# Fitting an antibody to a restriction endonuclease

The surface this antibody Fv covers is made of helices and neighbouring loops on a restriction endonuclease from unclassified Eubacteriales, possibly just one domain of the enzyme.

Target: MDGREFERFCAMLLQKNGFTKVQLTQASGDQGVDILAEKGGVQYAIQCKCYSSDLGNTPVQEVNAGRMIYGRHVGVVMTNRYFTRGAKEAAAQTNVLLWDRDTMKDFMRNI

Starting antibody: VH: EVQLQQSGPELVKPGASVKMSCKASGYTLTTKYSHWVKQKPGQGLEWIGYINLKSGETKYNEKFKGKATLTSDKSSSTAYMELSSLTSEDSAVYYCARGYDFEYWGQGTLVTVSA VL: DIVMTQSPATLSVTPGDRVSLSCRASQSIFDFIHWYRQKSHESPRLLIKYADELESGIPSRFSGSGSGSDFTLSINSVEPEDVGVYYCQNRMILPITFGSGTKLEIK

Predicted structure:
Amino acid sequence: MDGREFERFCAMLLQKNGFTKVQLTQASGDQGVDILAEKGGVQYAIQCKCYSSDLGNTPVQEVNAGRMIYGRHVGVVMTNRYFTRGAKEAAAQTNVLLWDRDTMKDFMRNI
Amino acid sequence: EVQLQQSGPELVKPGASVKMSCKASGYTLTTKYSHWVKQKPGQGLEWIGYINLKSGETKYNEKFKGKATLTSDKSSSTAYMELSSLTSEDSAVYYCARGYDFEYWGQGTLVTVSA
Amino acid sequence: DIVMTQSPATLSVTPGDRVSLSCRASQSIFDFIHWYRQKSHESPRLLIKYADELESGIPSRFSGSGSGSDFTLSINSVEPEDVGVYYCQNRMILPITFGSGTKLEIK
């Protein structure tokens, strides 16, 4: 329940921050991707995670696989928390960006 | 250090309007949002709205639409709030708060509406 | 509008006590909650952002916890200067809303 609400909130934040073609995927987070979006010609596949603790490498792996299925240039894990060192290391080896609480705060400055 | 200076107390009659100010001094890169908050004596806090000092964009709590008007002077880093058609229910301290996260608060402006 | 419900309304304590103040949101706000203290005749002061992030300059005896709809502000050893009213605040969506406050008193 909170997960789908969080996805909708993230989608709104993206729209307010210059992303276009912002689309929520099916409620199940199809293929590890919750949101599709575009900005500056770049196509994004985004997984949203609302946790009480830091995220490990699993969401990074999931969204990287999912971005390939959706044919997107870049994967993103977006969260209201932070990432572990393992998650950062995994992202550095893939086309996955990590958008943590600090990134979300930057997006929220536009609302 | 960032400081917010609000205009002085106002004693006004019912039906009148009052315009108060909130000026920031010091480092202000994170203070482009100016929020306004009402607090009646002995009571809690009520958000009125904000104005973005850079863009002029405003957002209002629906309860205060038609009552409060937010404006700004970008060059002086000053935000203004005008309250119209005053009644005794408008007697309160009005705070400005700057920053997205309400990091900085002014000292408050006391408005007293008395016949 | 998101209603923020604080309890207790008043808390009377002895210096050195550990205290916890409760705030419940009427719907999930994830961790988009702030806490403030307002001393008598002063403006509010930001203490905690985003449920658990301590604001710069705030003593480490203050902490926050919770996510979703249930949140707690804790003071692990109350000092006399902590007297005041504590407010929680929804920072997820407009309109921004505050709880009714918890008054902290020293016995």
């Amino acid at each position: 329940m909170d997960g789908r609400e969080f996805e909708r909130f993230c989608a709104m934040l993206l729209q307010k921050n210059g992303f276009t073609k912002v689309q929520l995927t099916q409620a199940s987070g199809d293929q590890g991707v919750d949101i599709l979006a575009e900005k500056g010609g770049v196509q994004y596949a985004i997984q949203c995670k609302c946790y009480s603790s830091d995220l490990g490498n699993t969401p990074v792996q999931e969204v990287n696989a999912g971005r390939m299925i959706y044919g997107r240039h870049v994967g993103v894990v977006m969260t209201n928390r932070y990432f572990t060192r393992g998650a950062k290391e995994a992202a550095a080896q893939t086309n996955v960006l990590l958008w943590d609480r600090d990134t979300m705060k930057d997006f929220m400055r536009n609302i | 250090e960032v400081q917010l200076q609000q205009s002085g107390p106002e004693l006004v009659k019912p039906g009148a309007s009052v315009k108060m100010s909130c000026k920031a001094s010091g480092y202000t890169l994170t203070t482009k949002y100016s929020h306004w908050v009402k607090q009646k004596p002995g009571q809690g806090l009520e958000w009125i709205g904000y104005i973005n000092l850079k863009s002029g964009e405003t957002k209002y709590n629906e309860k205060f639409k038609g009552k409060a008007t937010l404006t700004s002077d970008k060059s002086s880093s000053t935000a203004y709030m005008e309250l119209s058609s005053l009644t005794s229910e408008d007697s309160a301290v009005y705070y400005c708060a700057r920053g997205y996260d309400f990091e900085y608060w002014g000292q408050g402006t006391l408005v007293t509406v008395s016949a | 509008d998101i209603v923020m419900t604080q309890s207790p309304a008043t808390l009377s304590v002895t210096p050195g006590d550990r205290v916890s103040l409760s705030c419940r949101a009427s719907q999930s706000i994830f961790d988009f909650i702030h806490w403030y203290r307002q001393k008598s005749h002063e403006s509010p002061r930001l203490l905690i952002k985003y449920a658990d992030e301590l604001e710069s300059g705030i003593p480490s005896r203050f902490s926050g916890s919770g996510s979703g709809s249930d949140f707690t502000l804790s003071i692990n050893s109350v000092e006399p200067e902590d007297v005041g009213v504590y407010y929680c605040q929804n920072r997820m969506i407009l309109p921004i809303t505050f709880g009714s406050g918890t008054k902290l008193e020293i016995k």

Numbering runs sequentially along each chain, without an antibody scheme. Every structure and outcome here is computed, with nothing measured in a lab.

## Step 1: heavy-chain E57K

Problem: What is the verdict on this swap, against the starting design?

Solution: It is predicted to be beneficial and becomes the running best. The start has no reliable pose, and the new CDR-H2 lysine makes no consistent target contact, so contacts leave the gain unexplained.

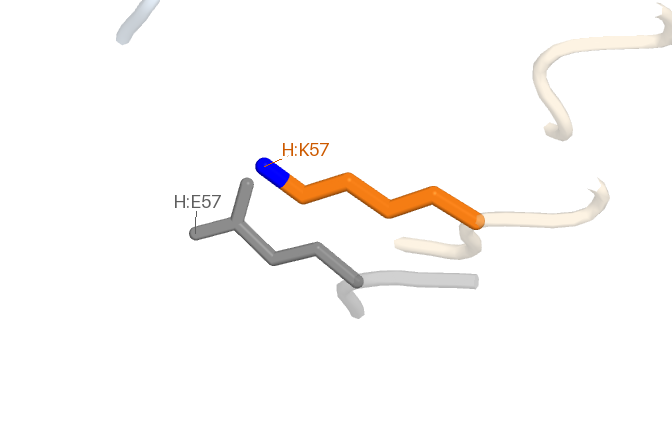
Heavy-chain E57K, with the old side chain gray and the new orange; target residues, blue in close-ups, are too distant to appear. In every panel, a dashed line is a polar contact in that particular model; the text follows the consensus of the predictions, so the two can differ.

## Step 2: heavy-chain Y100S, light-chain F30I and Y50I

Problem: Is this variant a gain, a loss or neutral?

Solution: A large predicted loss. Heavy-chain Y100 in CDR-H3 lies against target M108 and R109, hydrogen-bonding to the M108 backbone. Light-chain F30 in CDR-L1 nestles among target E5, F6, F9 and C50, while light-chain Y50 in CDR-L2 meets target K105. Without these rings, no reliable pose emerges.

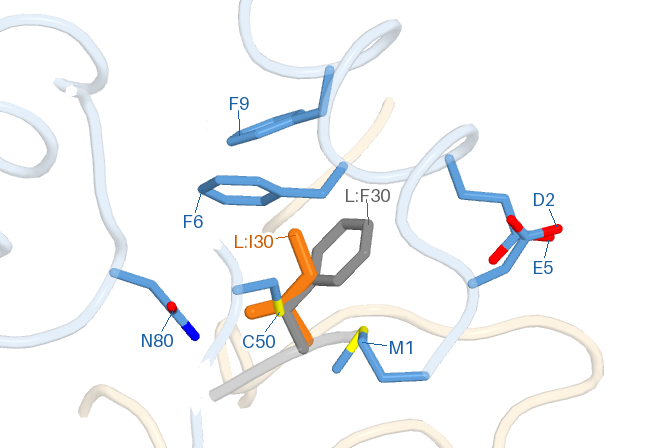
Light-chain F30I beside target E5, F6, F9 and C50.

## Step 3: light-chain F30N, F32N and E53N

Problem: Do these swaps disrupt association?

Solution: Yes, modelled association is severely disrupted. Light-chain F30 and F32 cover target F9, with F32 also reaching target M108, and light-chain E53 forms salt bridges with target R101 and K105. Asparagine supplies neither rings nor charge, which may be why the pose becomes uncertain.

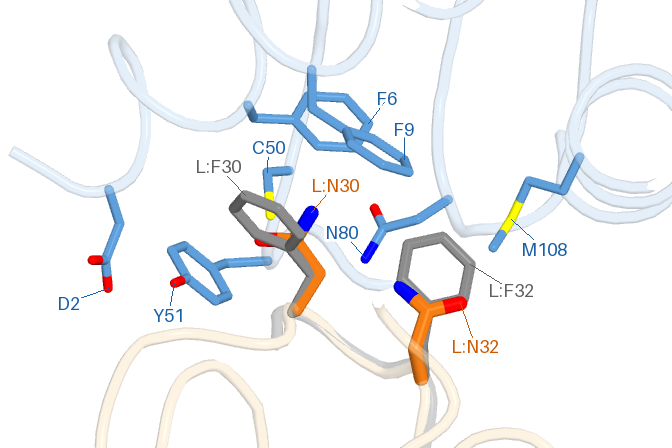
Light-chain F30N and F32N, overlaid on the earlier pose near target F6, F9 and M108.

## Step 4: heavy-chain Y100H, light-chain D31E

Problem: Briefly, how does this pair change binding?

Solution: It sharply erodes predicted binding. Light-chain D31 in CDR-L1 hydrogen-bonds to target N80 and pairs with target R101. Glutamate may be too long there, or histidine may cover target M108 and R109 poorly. The variant has no dependable pose, and either swap could be responsible.

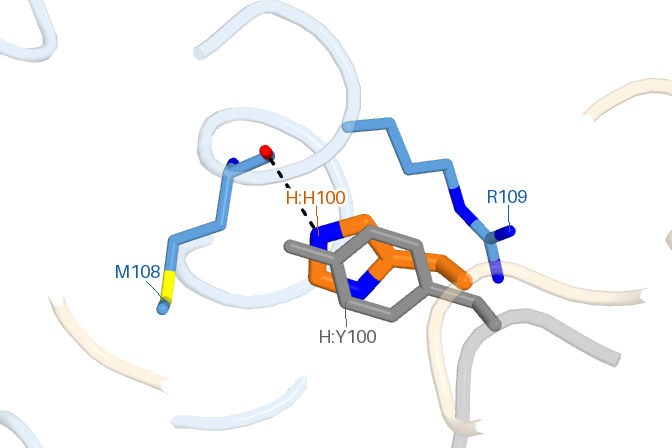
Heavy-chain Y100H beside target M108 and R109.

## Step 5: light-chain D31Y

Problem: How is binding affected?

Solution: Very negatively, in the prediction. This swap alone leaves no credible pose. Tyrosine cannot replace the salt bridge to target R101 and may be too bulky beside target N80.

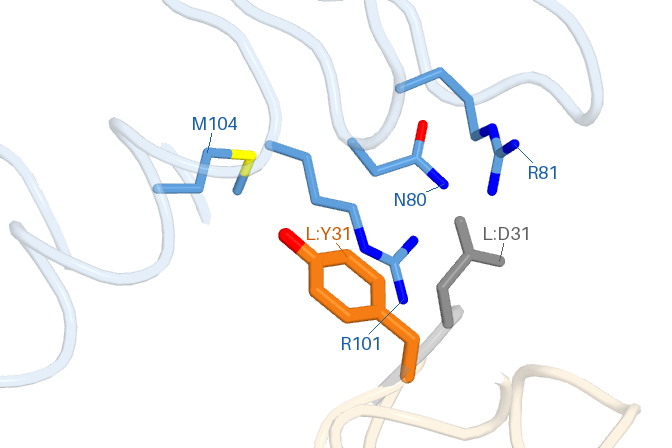
Light-chain D31Y beside target N80, R81 and R101.

## Step 6: heavy-chain Y50R and Y100A, light-chain F32E

Problem: Is this a better binder than the running best?

Solution: No, it is predicted to be far poorer, with no settled pose. Heavy-chain Y50 only grazes target I111, but the other swaps strip rings from target F9, M108 and R109. Lost packing and an acid facing nonpolar residues are plausible causes.

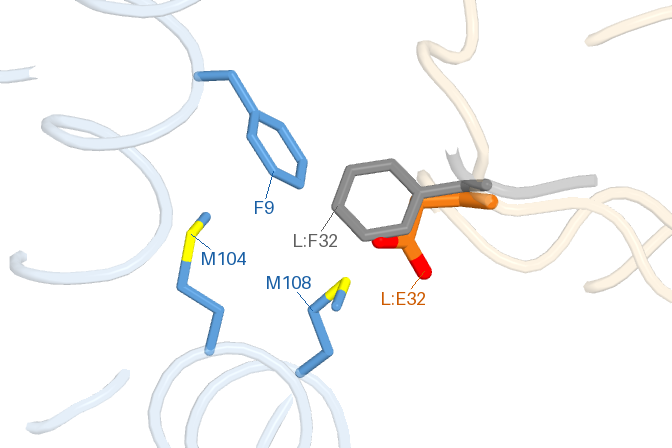
Light-chain F32E beside target F9, M104 and M108.

## Step 7: heavy-chain L29I and Y100H, light-chain D31E

Problem: What is the verdict on this trio?

Solution: Strongly detrimental, as computed. Heavy-chain L29 in CDR-H1 has no lasting target contact, and changing it does not restore the pose lost with the other two swaps in step 4.

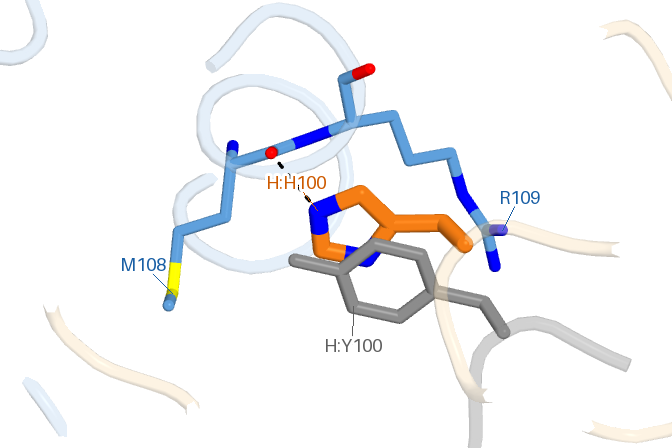
Heavy-chain Y100H near target M108 and R109.

## Step 8: light-chain F30L

Problem: Gain, loss or neutral?

Solution: A predicted loss, and the pose becomes uncertain. Leucine is still hydrophobic, which suggests that the patch around target F6, F9 and C50 needs the size or flat shape of phenylalanine.

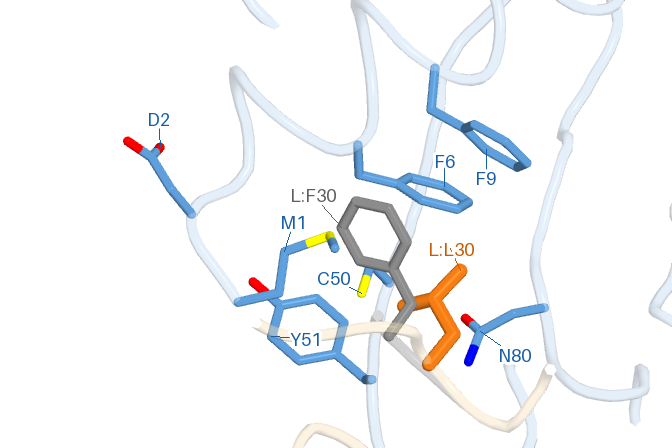
Light-chain F30L beside target F6, F9 and C50.

## Step 9: heavy-chain Y33E

Problem: Does this swap disrupt association?

Solution: No, predicted association is about the same, so the running best still carries only heavy-chain E57K. This CDR-H1 position trades a hydrogen bond to the target R109 backbone for packing and a salt bridge with that residue. Elsewhere, a salt bridge to target K105 appears, while bridges to target R101 and a hydrogen bond to target M108 go. These changes may cancel.

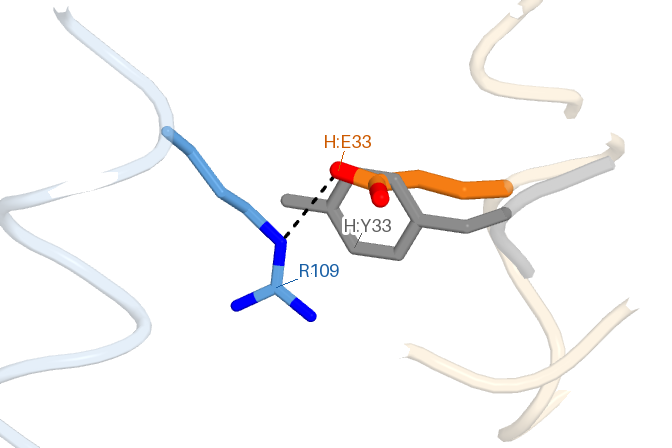
Heavy-chain Y33E beside target R109, with the old binder overlaid on the new pose.

## Step 10: heavy-chain T31D and Y100W

Problem: What happens to binding?

Solution: Predicted binding is boosted, and both swaps are kept. Tryptophan gives up the hydrogen bond to target M108 but covers target M108, R109 and now I111, which light-chain L94 also reaches. The larger ring may help, but it is not tested apart from heavy-chain T31D, which makes no stable contact here.

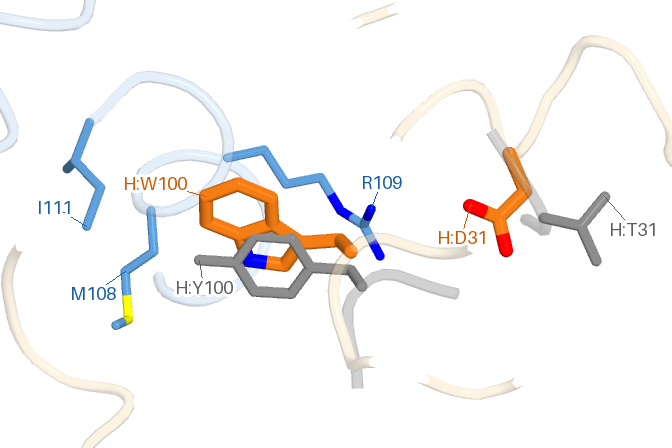
Heavy-chain Y100W and T31D with target M108, R109 and I111.

## Step 11: light-chain L94F

Problem: How does binding respond?

Solution: Negatively, by prediction. Either side chain at this CDR-L3 position rests on target I111, so local contacts offer no explanation. Elsewhere, a backbone hydrogen bond between light-chain Y50 and target R101 disappears.

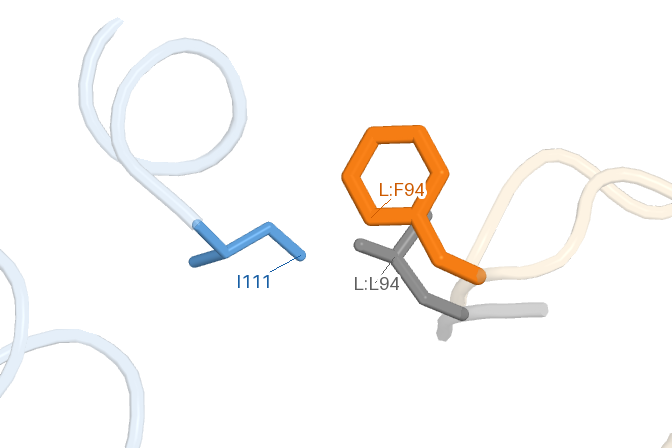
Light-chain L94F beside target I111.

## Step 12: light-chain S28Q and F30R

Problem: Does this version outdo the running best?

Solution: No, it is expected to bind far more poorly and has no reliable pose. Light-chain S28 merely brushes target D2 and E5. Losing the ring against target F6 and F9 is the likelier cause, given step 8.

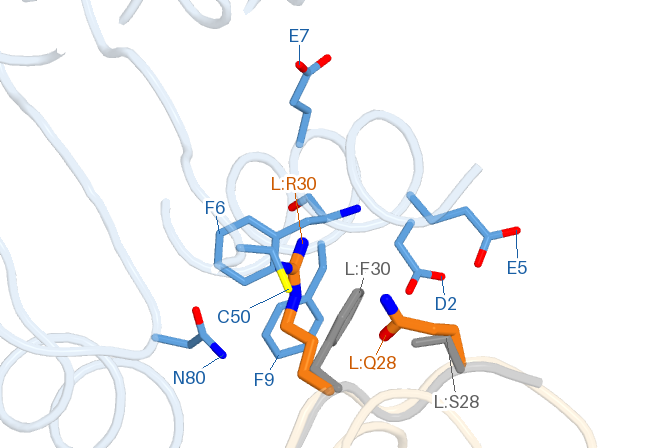
Light-chain F30R and S28Q, overlaid on the earlier pose near target D2, E5, F6 and F9.

## Step 13: light-chain M92K

Problem: What is the verdict here?

Solution: Beneficial in the model, and the swap is carried forward. Like methionine, this CDR-L3 lysine leans on target F9, presumably through its hydrocarbon stem. Light-chain S28 gains a hydrogen bond to target D2, so the benefit may be indirect.

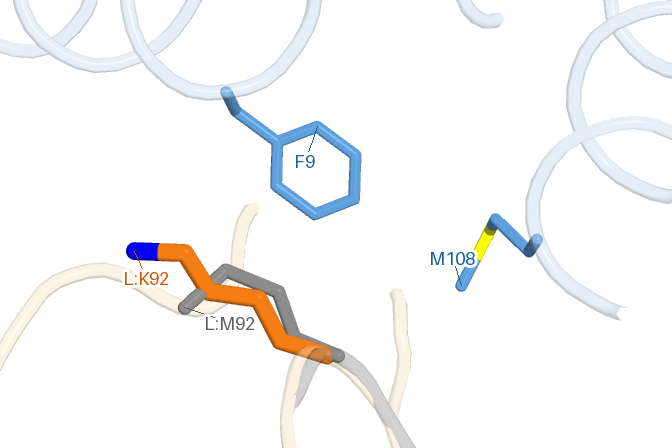
Light-chain M92K beside target F9 and M108.

## Step 14: heavy-chain Y33E, light-chain I93G and L94F

Problem: Would you label this a gain, a loss or neutral?

Solution: A predicted gain, and all three swaps join the running best. Heavy-chain E33 replaces a backbone hydrogen bond with a salt bridge to target R109. Light-chain G93 gives up faint contacts with target F9, M12 and I111, while light-chain F94 stays on target I111. Heavy-chain K57 and K59 gain hydrogen bonds to the target backbone, though some other contacts go.

In earlier backgrounds, heavy-chain Y33E alone is neutral and light-chain L94F alone is harmful. Glycine may let the loop adjust, but no swap can take sole credit.

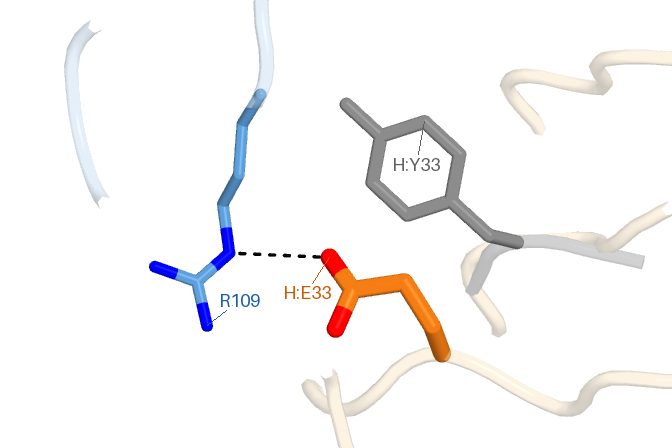
Heavy-chain Y33E beside target R109.

## Step 15: heavy-chain D101L, light-chain D31S and Y50E

Problem: Is association disrupted?

Solution: Yes, predicted association suffers greatly. Heavy-chain L101 loses the salt bridge to target K105. Light-chain S31 loses the bridges to target R81 and R101 and the hydrogen bond to target N80. Light-chain E50 gains a bridge to target R101 but leaves target K105, apparently too little compensation on this basic surface.

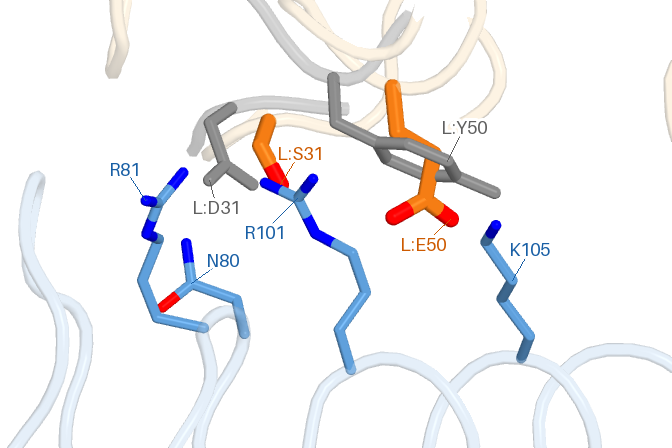
Light-chain Y50E and D31S beside target N80, R81, R101 and K105.

## Step 16: heavy-chain W100I, light-chain D31Y and Y50W

Problem: Briefly, how do these swaps change binding?

Solution: They greatly erode predicted binding, leaving no trustworthy pose. The ring over target K105, M108 and R109 goes, and a bulkier one replaces the tyrosine against target R101 and K105. Light-chain D31Y, damaging alone in step 5, may be enough to explain the drop.

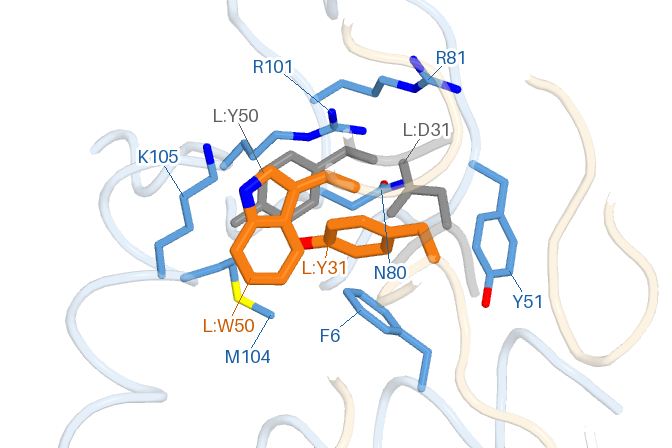
Light-chain D31Y and Y50W near target N80, R81, R101 and K105.

## What this target wants

The best design comes from step 14 and is predicted to bind far better than the start, with a confidently modelled interface. It carries heavy-chain T31D, Y33E, E57K and Y100W, and light-chain M92K, I93G and L94F.

Final antibody: VH: EVQLQQSGPELVKPGASVKMSCKASGYTLTDKESHWVKQKPGQGLEWIGYINLKSGKTKYNEKFKGKATLTSDKSSSTAYMELSSLTSEDSAVYYCARGWDFEYWGQGTLVTVSA VL: DIVMTQSPATLSVTPGDRVSLSCRASQSIFDFIHWYRQKSHESPRLLIKYADELESGIPSRFSGSGSGSDFTLSINSVEPEDVGVYYCQNRKGFPITFGSGTKLEIK

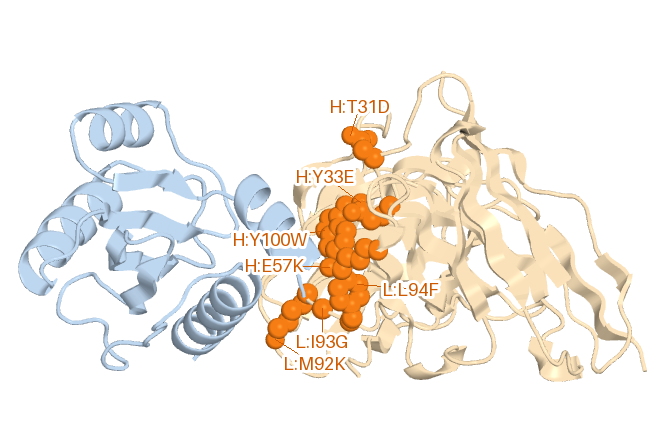
The final complex, with the target pale blue, the binder pale orange and changed side chains as orange spheres.

The predictions favor aromatic rings at the main packing sites: light-chain F30 and F32 around target F9, heavy-chain W100 across target K105, M108 and R109, and light-chain Y50 against target R101 and K105. Of these, only light-chain F30 is tested alone.

They also favor acids facing the target's basic residues. Light-chain D31, the best supported, joins light-chain D52 and E53 around target R81 and R101. Heavy-chain D101 pairs with target K105, and heavy-chain E33 with target R109, although tyrosine serves comparably there. Lysine is preferred at heavy-chain 57 and light-chain 92, for less clear reasons.

The predictions argue against replacing the rings with smaller or polar side chains, and against disturbing light-chain D31. Even a conservative swap can be costly, while one that fails alone may still belong in a better combination.